The target is a carrier domain-containing protein from Candidatus Kaiserbacteria bacterium.

Target sequence: MKSYDEIVSEVKELIALKFNFPLEEIQPSSNISTLAKDSIQLFELLLSFEQYYQMEAAYEDVVQMHTVEDVTKYLAKNKYGVTQ

Starting nanobody binder, numbered sequentially: EVQLVESGGGLVQPGGSLRLSCAASGFTSSPDVMAWFRQAPGKEREFVAESKRGGRTRYGASVVGRFTMSRDDSKNTVYLQMNSLRAEDTAVYYCAALNYLGEGGFAIYWGQGTLVTVSS

In silico complex, binder last:
């Protein structure tokens, strides 16, 4: 069972690791595509994310997730059944 | 030795169609993920399409509805059917294969690319 705050922390950590980006500069409001160097990093992050959480995100959902918070809410709802 | 070889690129008029192929060899088993990227002159590589083994296919927003990716695991080959081509689709198209290594890691392999030119 994961809490919402744990999910936020994990999402930030995955982004920091995959983008080689300072963890302390990532906020829930941060736009993920702006943090990425290129679309290869975005692709790699998506695959790492799905492997870590053992899920597949639908195209329709991926295009609507812009921020760390969007990803966190998606996971909370669709993987863990929790809310903020 | 792992190799990815793209083919099927060429010159086509706007509104036309092309089918790209990517033959994978040297893998012990089918790659976990196969993908297409493209790079237009002066731009960074852009995601086009991805197909996971046994999973769904995803497309970039600029190509959804026009391009179709398919996978033939018996031949270790992926295809990109490109319809309703536009000048903005002009790019070098790259095939990529990705195998998961665990703990969020993966190995990625790239082909040499095949040029698609859409011009009247």

All structures and effects described here are computed predictions, not experimental measurements.

The first candidate carries Arg56→Phe in the binder's CDR2, where the arginine lies against target Glu56. The substitution appears to have no effect on predicted binding. The ring touches target Glu56 and Ala57, while binder Arg58 loses contact with target Tyr59, so gain and loss may cancel. The starting design remains the template.

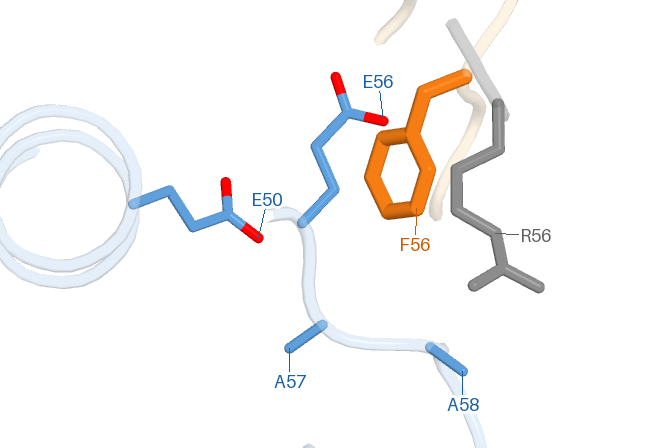
Arg56→Phe near target Glu56 and Ala57, with the old side chain gray, the new one orange and target residues blue. In every panel, a dashed line is a polar contact in that particular model; the discussion ignores those that don't recur across predictions.

Consider next Arg56→Phe/Gly104→Leu, which adds a change in CDR3, where the glycine makes only a backbone hydrogen bond to target Lys18. The pair is predicted to help binding and becomes the template. Leu104 keeps that bond and reaches target Leu14. Since Phe56 alone was neutral, this hydrophobic contact is the likely source of the gain. The model also places binder Glu50 close to the like-charged target Glu50.

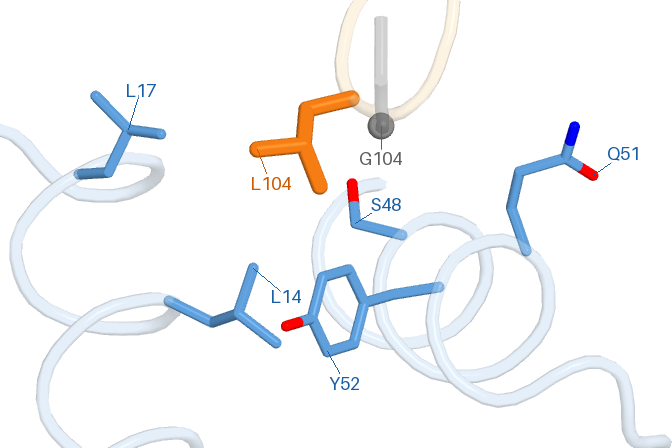
Gly104→Leu near target Leu14, Ser48 and Tyr52.

Phe106→Trp enlarges a CDR3 ring that rests on target Glu44 and Leu47. Introduced into the binder, it improves the computed affinity and is carried forward. Trp106 retains Leu47 and hydrogen-bonds to target Ser48, which binder Leu104 now also touches. The indole probably suits this partly polar helix face because it combines a broad surface with a hydrogen-bond donor.

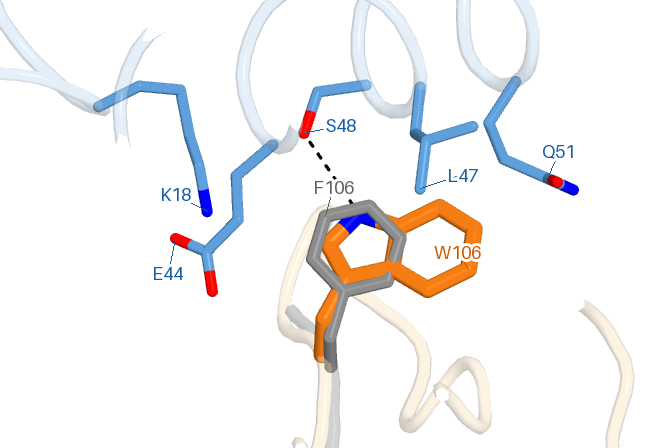
Phe106→Trp near target Glu44, Leu47 and Ser48.

Ala35→Glu/Leu104→Asn alters a CDR1 alanine touching target Phe43 and the leucine that now contacts target Leu14, Ser48 and Tyr52. For this variant, the predicted strength of binding shrinks sharply, and the template stands. No reliable bound arrangement emerges. Both substitutions put polar groups at nonpolar contacts, and either could be responsible.

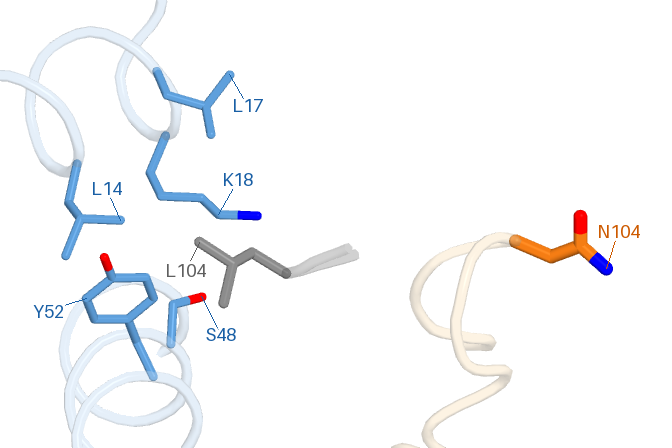
Leu104→Asn, laid onto the template's pose, near target Leu14, Lys18 and Tyr52.

Glu50→Trp/Lys52→Arg/Arg58→Tyr reworks CDR2. Binder Glu50 touches target Phe43, Lys52 and Arg58 both form salt bridges with target Glu50, and Arg58 also contacts target Leu46, Tyr59 and the Ala57 backbone. Per the model, the combination probably impairs recognition severely, and it is discarded. Trp50 spreads over target Phe43, Leu46 and Leu47, and Arg52 keeps a salt bridge, but Tyr58 offers target Glu50 only a hydrogen bond. Crowding or the lost charge may outweigh the added packing.

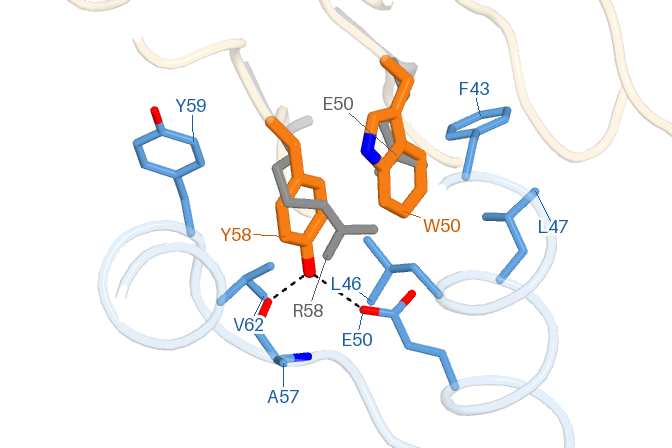
Arg58→Tyr and Glu50→Trp near target Phe43, Leu46, Glu50 and Tyr59.

Lys52→Pro/Phe56→Arg/Leu104→Gly replaces the lysine paired with target Glu50, the ring on target Glu56 and the leucine on target Leu14. It appears to impair predicted binding greatly and is not kept. The binder docks differently, with Gly104 hydrogen-bonding to target Asn31 and Ser33 and neither CDR2 substitution making a stable contact. Two changes merely restore starting residues, so suspicion falls on the proline, which removes a charge and constrains the backbone.

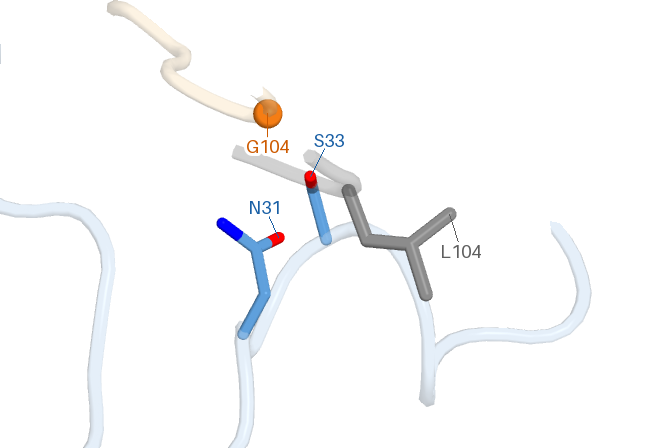
Leu104→Gly, with the old binder laid onto the new pose, near target Asn31 and Ser33.

Now take Tyr59→Trp, at a binder CDR2 position that only grazes the target's own Tyr59. It is not expected to change binding, and the template stays. The tryptophan is just as marginal, suggesting that extra aromatic surface here has nothing to meet.

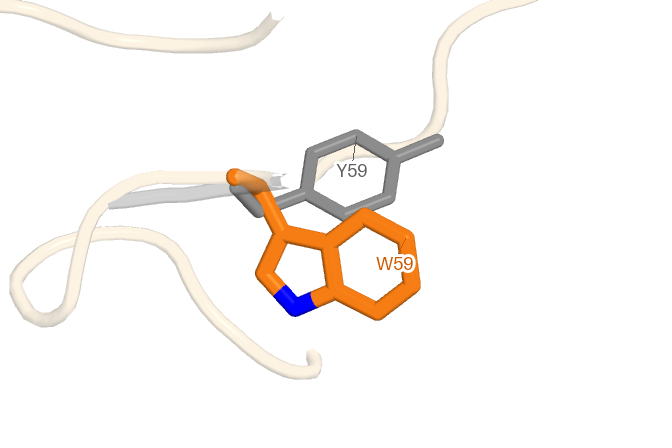
Tyr59→Trp, with no target residue close enough to be drawn.

Arg58→His replaces the arginine that bridges to target Glu50 and contacts target Leu46, Tyr59 and the Ala57 backbone. Introduced alone, it compromises the modelled affinity and is set aside. Histidine holds on to Ala57 and Tyr59 but loses Leu46 and the salt bridge. The missing charge may matter particularly while the binder's acidic Glu50 remains nearby.

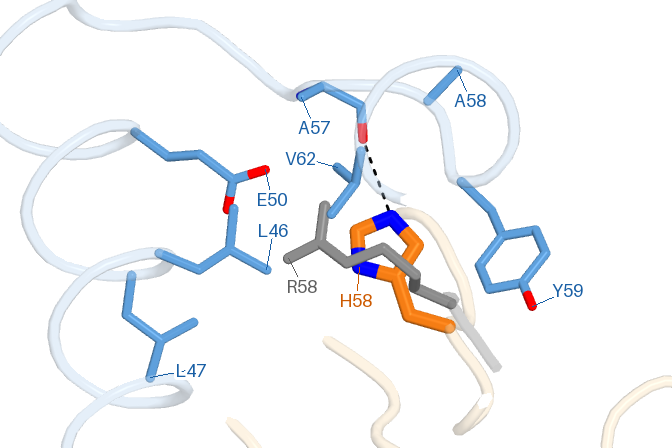
Arg58→His near target Leu46, Glu50, Ala57 and Tyr59.

Phe56→Met/Tyr100→Leu exchanges two aromatic residues, one in CDR2 against target Glu56 and one in CDR3 against target Gln51. For this variant, the computed strength of binding falls, and neither change is kept. Both replacements touch the same partners as before, so the contacts do not explain the loss.

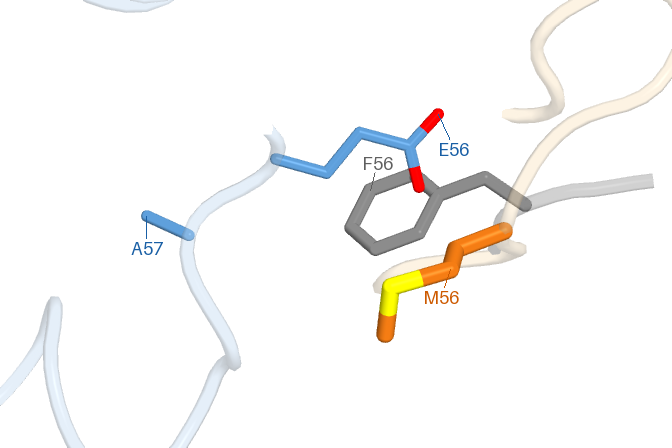
Phe56→Met near target Glu56 and Ala57.

Glu50→Trp/Phe56→His/Trp106→Leu changes the binder residues facing target Phe43, Glu56, and Leu47 with Ser48, respectively. The model indicates that recognition is probably impaired, leaving the template in place. Trp50 again covers target Phe43, Leu46 and Leu47, but binder Phe47 loses Phe43 and binder Arg58 loses Leu46 and Tyr59, as though displaced. His56 scarcely reaches the target and Leu106 lacks the bond to Ser48, so several causes are plausible.

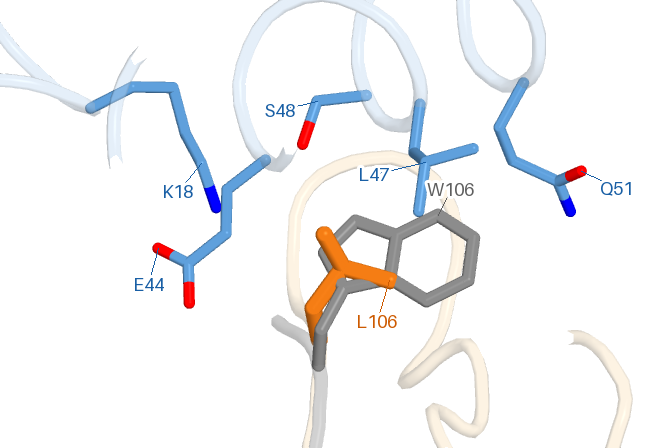
Trp106→Leu near target Glu44, Leu47 and Ser48.

Glu50→Ser/Arg58→His/Asn99→Asp alters the glutamate on target Phe43, the arginine bridging to target Glu50, and a CDR3 asparagine with no stable target contact. The combination appears to improve predicted binding and becomes the template. Ser50 still touches Phe43, now joined by binder Val33, and His58 contacts target Leu46, Tyr59, Val62 and the Ala57 backbone. Asp99 makes no lasting contact. Because His58 alone was unfavorable, its context must matter. Serine may relieve crowding and repulsion from target Glu50, making the arginine dispensable, although Asp99 could contribute indirectly.

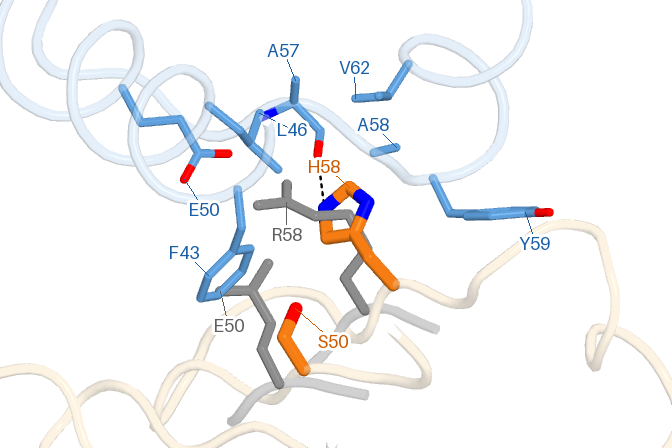
Arg58→His and Glu50→Ser near target Phe43, Leu46, Tyr59 and Val62.

Turn to Ala35→Tyr/Gly55→Tyr, which enlarges the alanine against target Phe43 and a CDR2 glycine at the fringe of target Glu56. It is predicted to hurt binding badly and is dropped. The model cannot place the binder with confidence. There may be no room for a ring at position 35, or the loop may need its glycine.

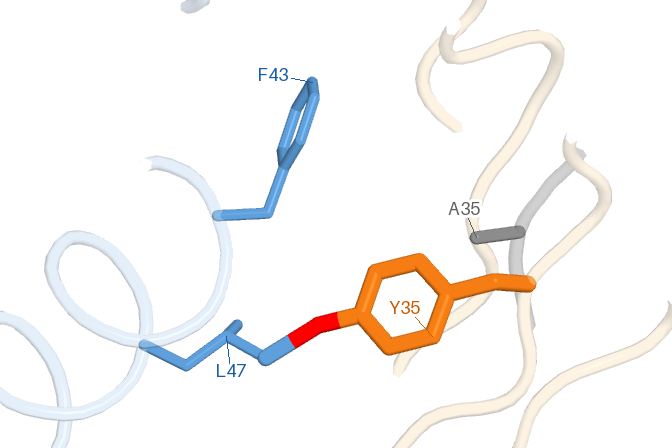
Ala35→Tyr near target Phe43 and Leu47.

Ala35→Thr/Tyr100→Val/Leu104→Tyr affects the contacts with target Phe43, with target Gln51, and with the patch of target Ser48, Gln51 and Tyr52 where the leucine now sits. Together they give a severely compromised computed affinity, and the template is retained. Again no dependable pose is found. All three candidates that enlarge Ala35 share this result, hinting at a tight fit, although each carries other changes.

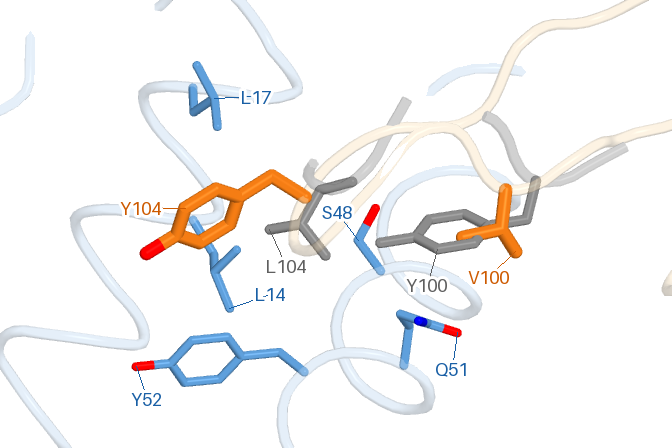
Leu104→Tyr and Tyr100→Val near target Leu14, Gln51 and Tyr52.

Tyr59→Lys puts a charge at the binder position that only skims target Tyr59. For this variant, the predicted strength of binding declines, so the tyrosine stays. Lys59 forms a salt bridge with target Glu50, but neighboring binder His58 loses target Ala57, Tyr59 and Val62. The new ion pair seems to come at the cost of more valuable contacts.

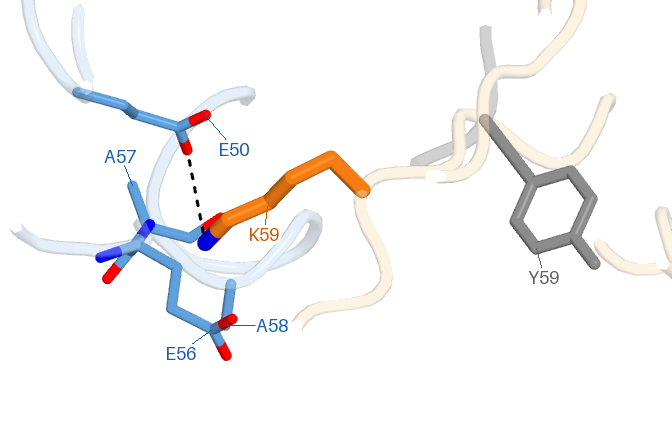
Tyr59→Lys, with the old binder laid onto the new pose, near target Glu50 and Ala57.

Leu98→Tyr/Tyr100→Asn/Ile108→Lys replaces CDR3 residues lying against target Phe43 and Leu47, Gln51, and Glu44, respectively. According to the model, it probably weakens recognition, and it is not adopted. Tyr98 hydrogen-bonds to Glu44, Asn100 does so to Gln51, and Lys108 forms a salt bridge with Glu44. However, binder Val33 leaves target Phe43, Lys52 loses target Glu50, and Arg45 loses its bond to target Ser39. The new polar contacts, which must compete with water, may not repay these losses.

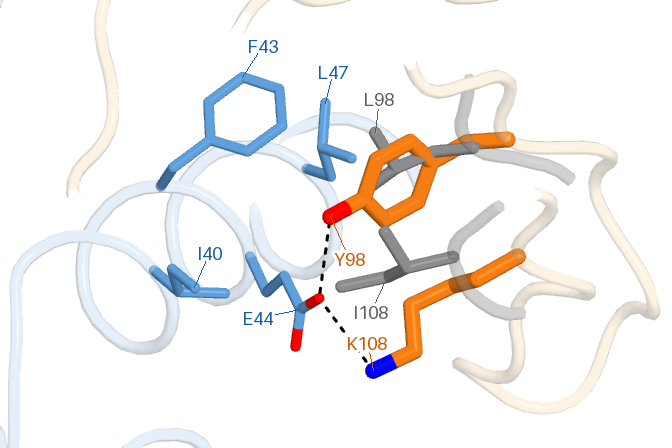
Leu98→Tyr and Ile108→Lys near target Phe43, Glu44 and Leu47.

Ser50→Val makes the small residue against target Phe43 branched and hydrophobic. This appears to impair predicted binding greatly, and serine is kept. Valine still touches Phe43, but binder Val33 no longer does, and the salt bridge from Lys52 to target Glu50 disappears. Even modest bulk here may disturb the neighbors, or the hydroxyl itself may matter.

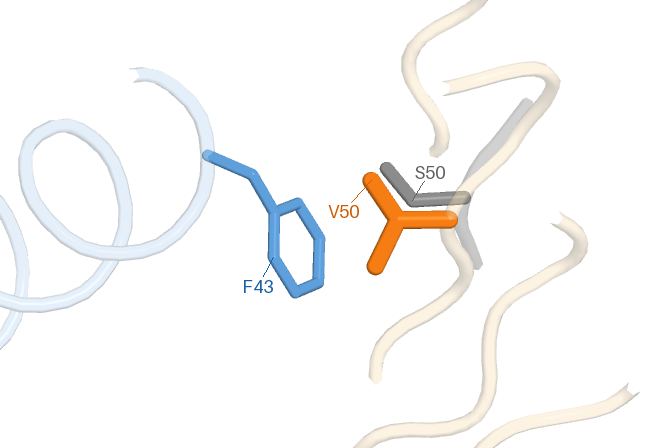
Ser50→Val near target Phe43.

Next consider Ser50→Glu/Phe56→Arg/His58→Lys, which places charges where CDR2 meets target Phe43, the Glu56–Ala58 loop, and Leu46, Tyr59 and Val62. It is expected to hurt binding considerably and is rejected. Lys58 bridges to target Glu50 and Glu56 but gives up the histidine's packing, and Arg56 makes only a backbone hydrogen bond. Binder Val33 loses target Phe43, and binder Val64 loses target Tyr59. Salt bridges again seem a poor exchange for close packing.

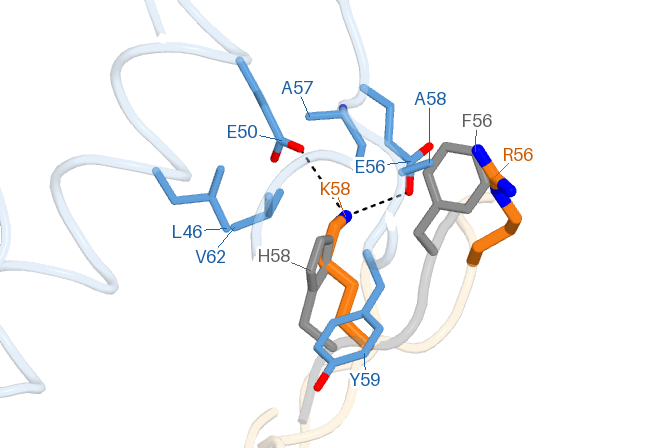
His58→Lys and Phe56→Arg near target Glu50, Glu56 and Tyr59.

Ser50→Phe/Lys52→Asn/Tyr100→Thr changes the serine on target Phe43, the lysine paired with target Glu50 and Glu56, and the tyrosine on target Gln51. Introduced into the binder, it sharply lowers the modelled affinity, and the template is unchanged. Phe50 reaches target Phe43, Leu46 and Leu47, but binder Val33 again loses Phe43. Asn52 and Thr100 hydrogen-bond to Glu56 and Gln51, respectively. Crowding and the loss of both salt bridges probably contribute.

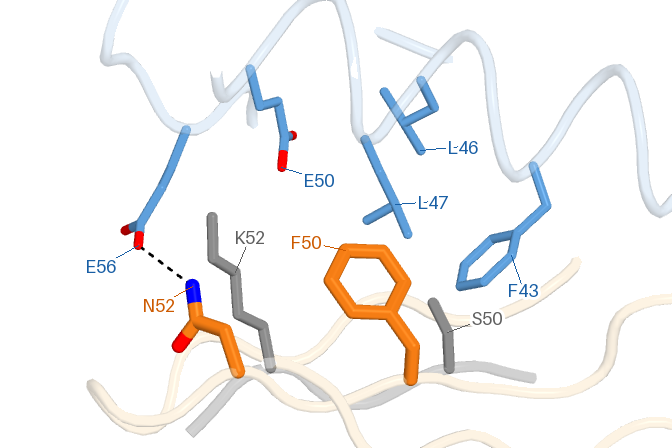
Ser50→Phe and Lys52→Asn near target Phe43, Glu50 and Glu56.

The best design therefore carries Glu50→Ser/Arg56→Phe/Arg58→His/Asn99→Asp/Gly104→Leu/Phe106→Trp. It has a confidently modelled interface and is predicted to bind far better than the starting nanobody.

Final sequence: EVQLVESGGGLVQPGGSLRLSCAASGFTSSPDVMAWFRQAPGKEREFVASSKRGGFTHYGASVVGRFTMSRDDSKNTVYLQMNSLRAEDTAVYYCAALDYLGELGWAIYWGQGTLVTVSS

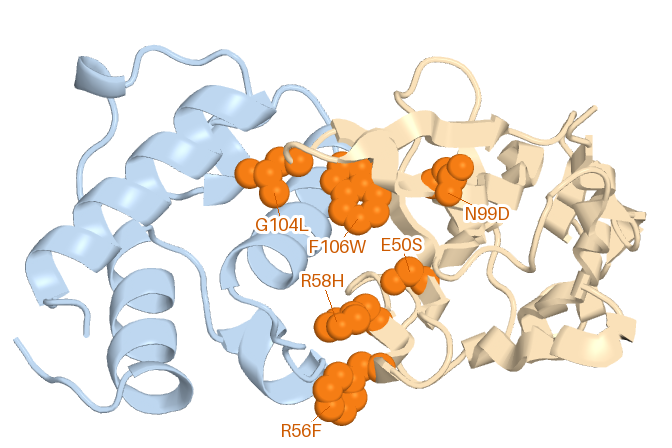
The whole final complex, with the target pale blue, the binder pale orange and side chains that differ from the start as orange spheres.

The predictions favor a binder that closely encloses the target's hydrophobic Ile40, Phe43 and Leu47. Binder Val33, Ala35, Phe37, Phe47, Ser50 and Leu98 surround Phe43, while framework Phe37 and Trp110 cover Ile40, and Arg45 and Phe47 make backbone hydrogen bonds to target Ser39. Small residues are preferred at binder positions 35 and 50, although the evidence for alanine comes only from combined substitutions.

In CDR2, the predictions favor Lys52 opposite target Glu50 and Glu56, and His58, when accompanied by Ser50 and Asp99, against target Leu46, Tyr59 and Val62. Position 56 accommodates phenylalanine without a clear benefit of its own. In CDR3, they favor leucine at 104 beside target Ser48 and Tyr52, tryptophan at 106 to cover target Leu47 and hydrogen-bond to Ser48, and, more tentatively, tyrosine at 100 against target Gln51. They argue against added bulk around target Phe43, against removing the positive charge at binder position 52, and against salt bridges gained at the expense of existing packing.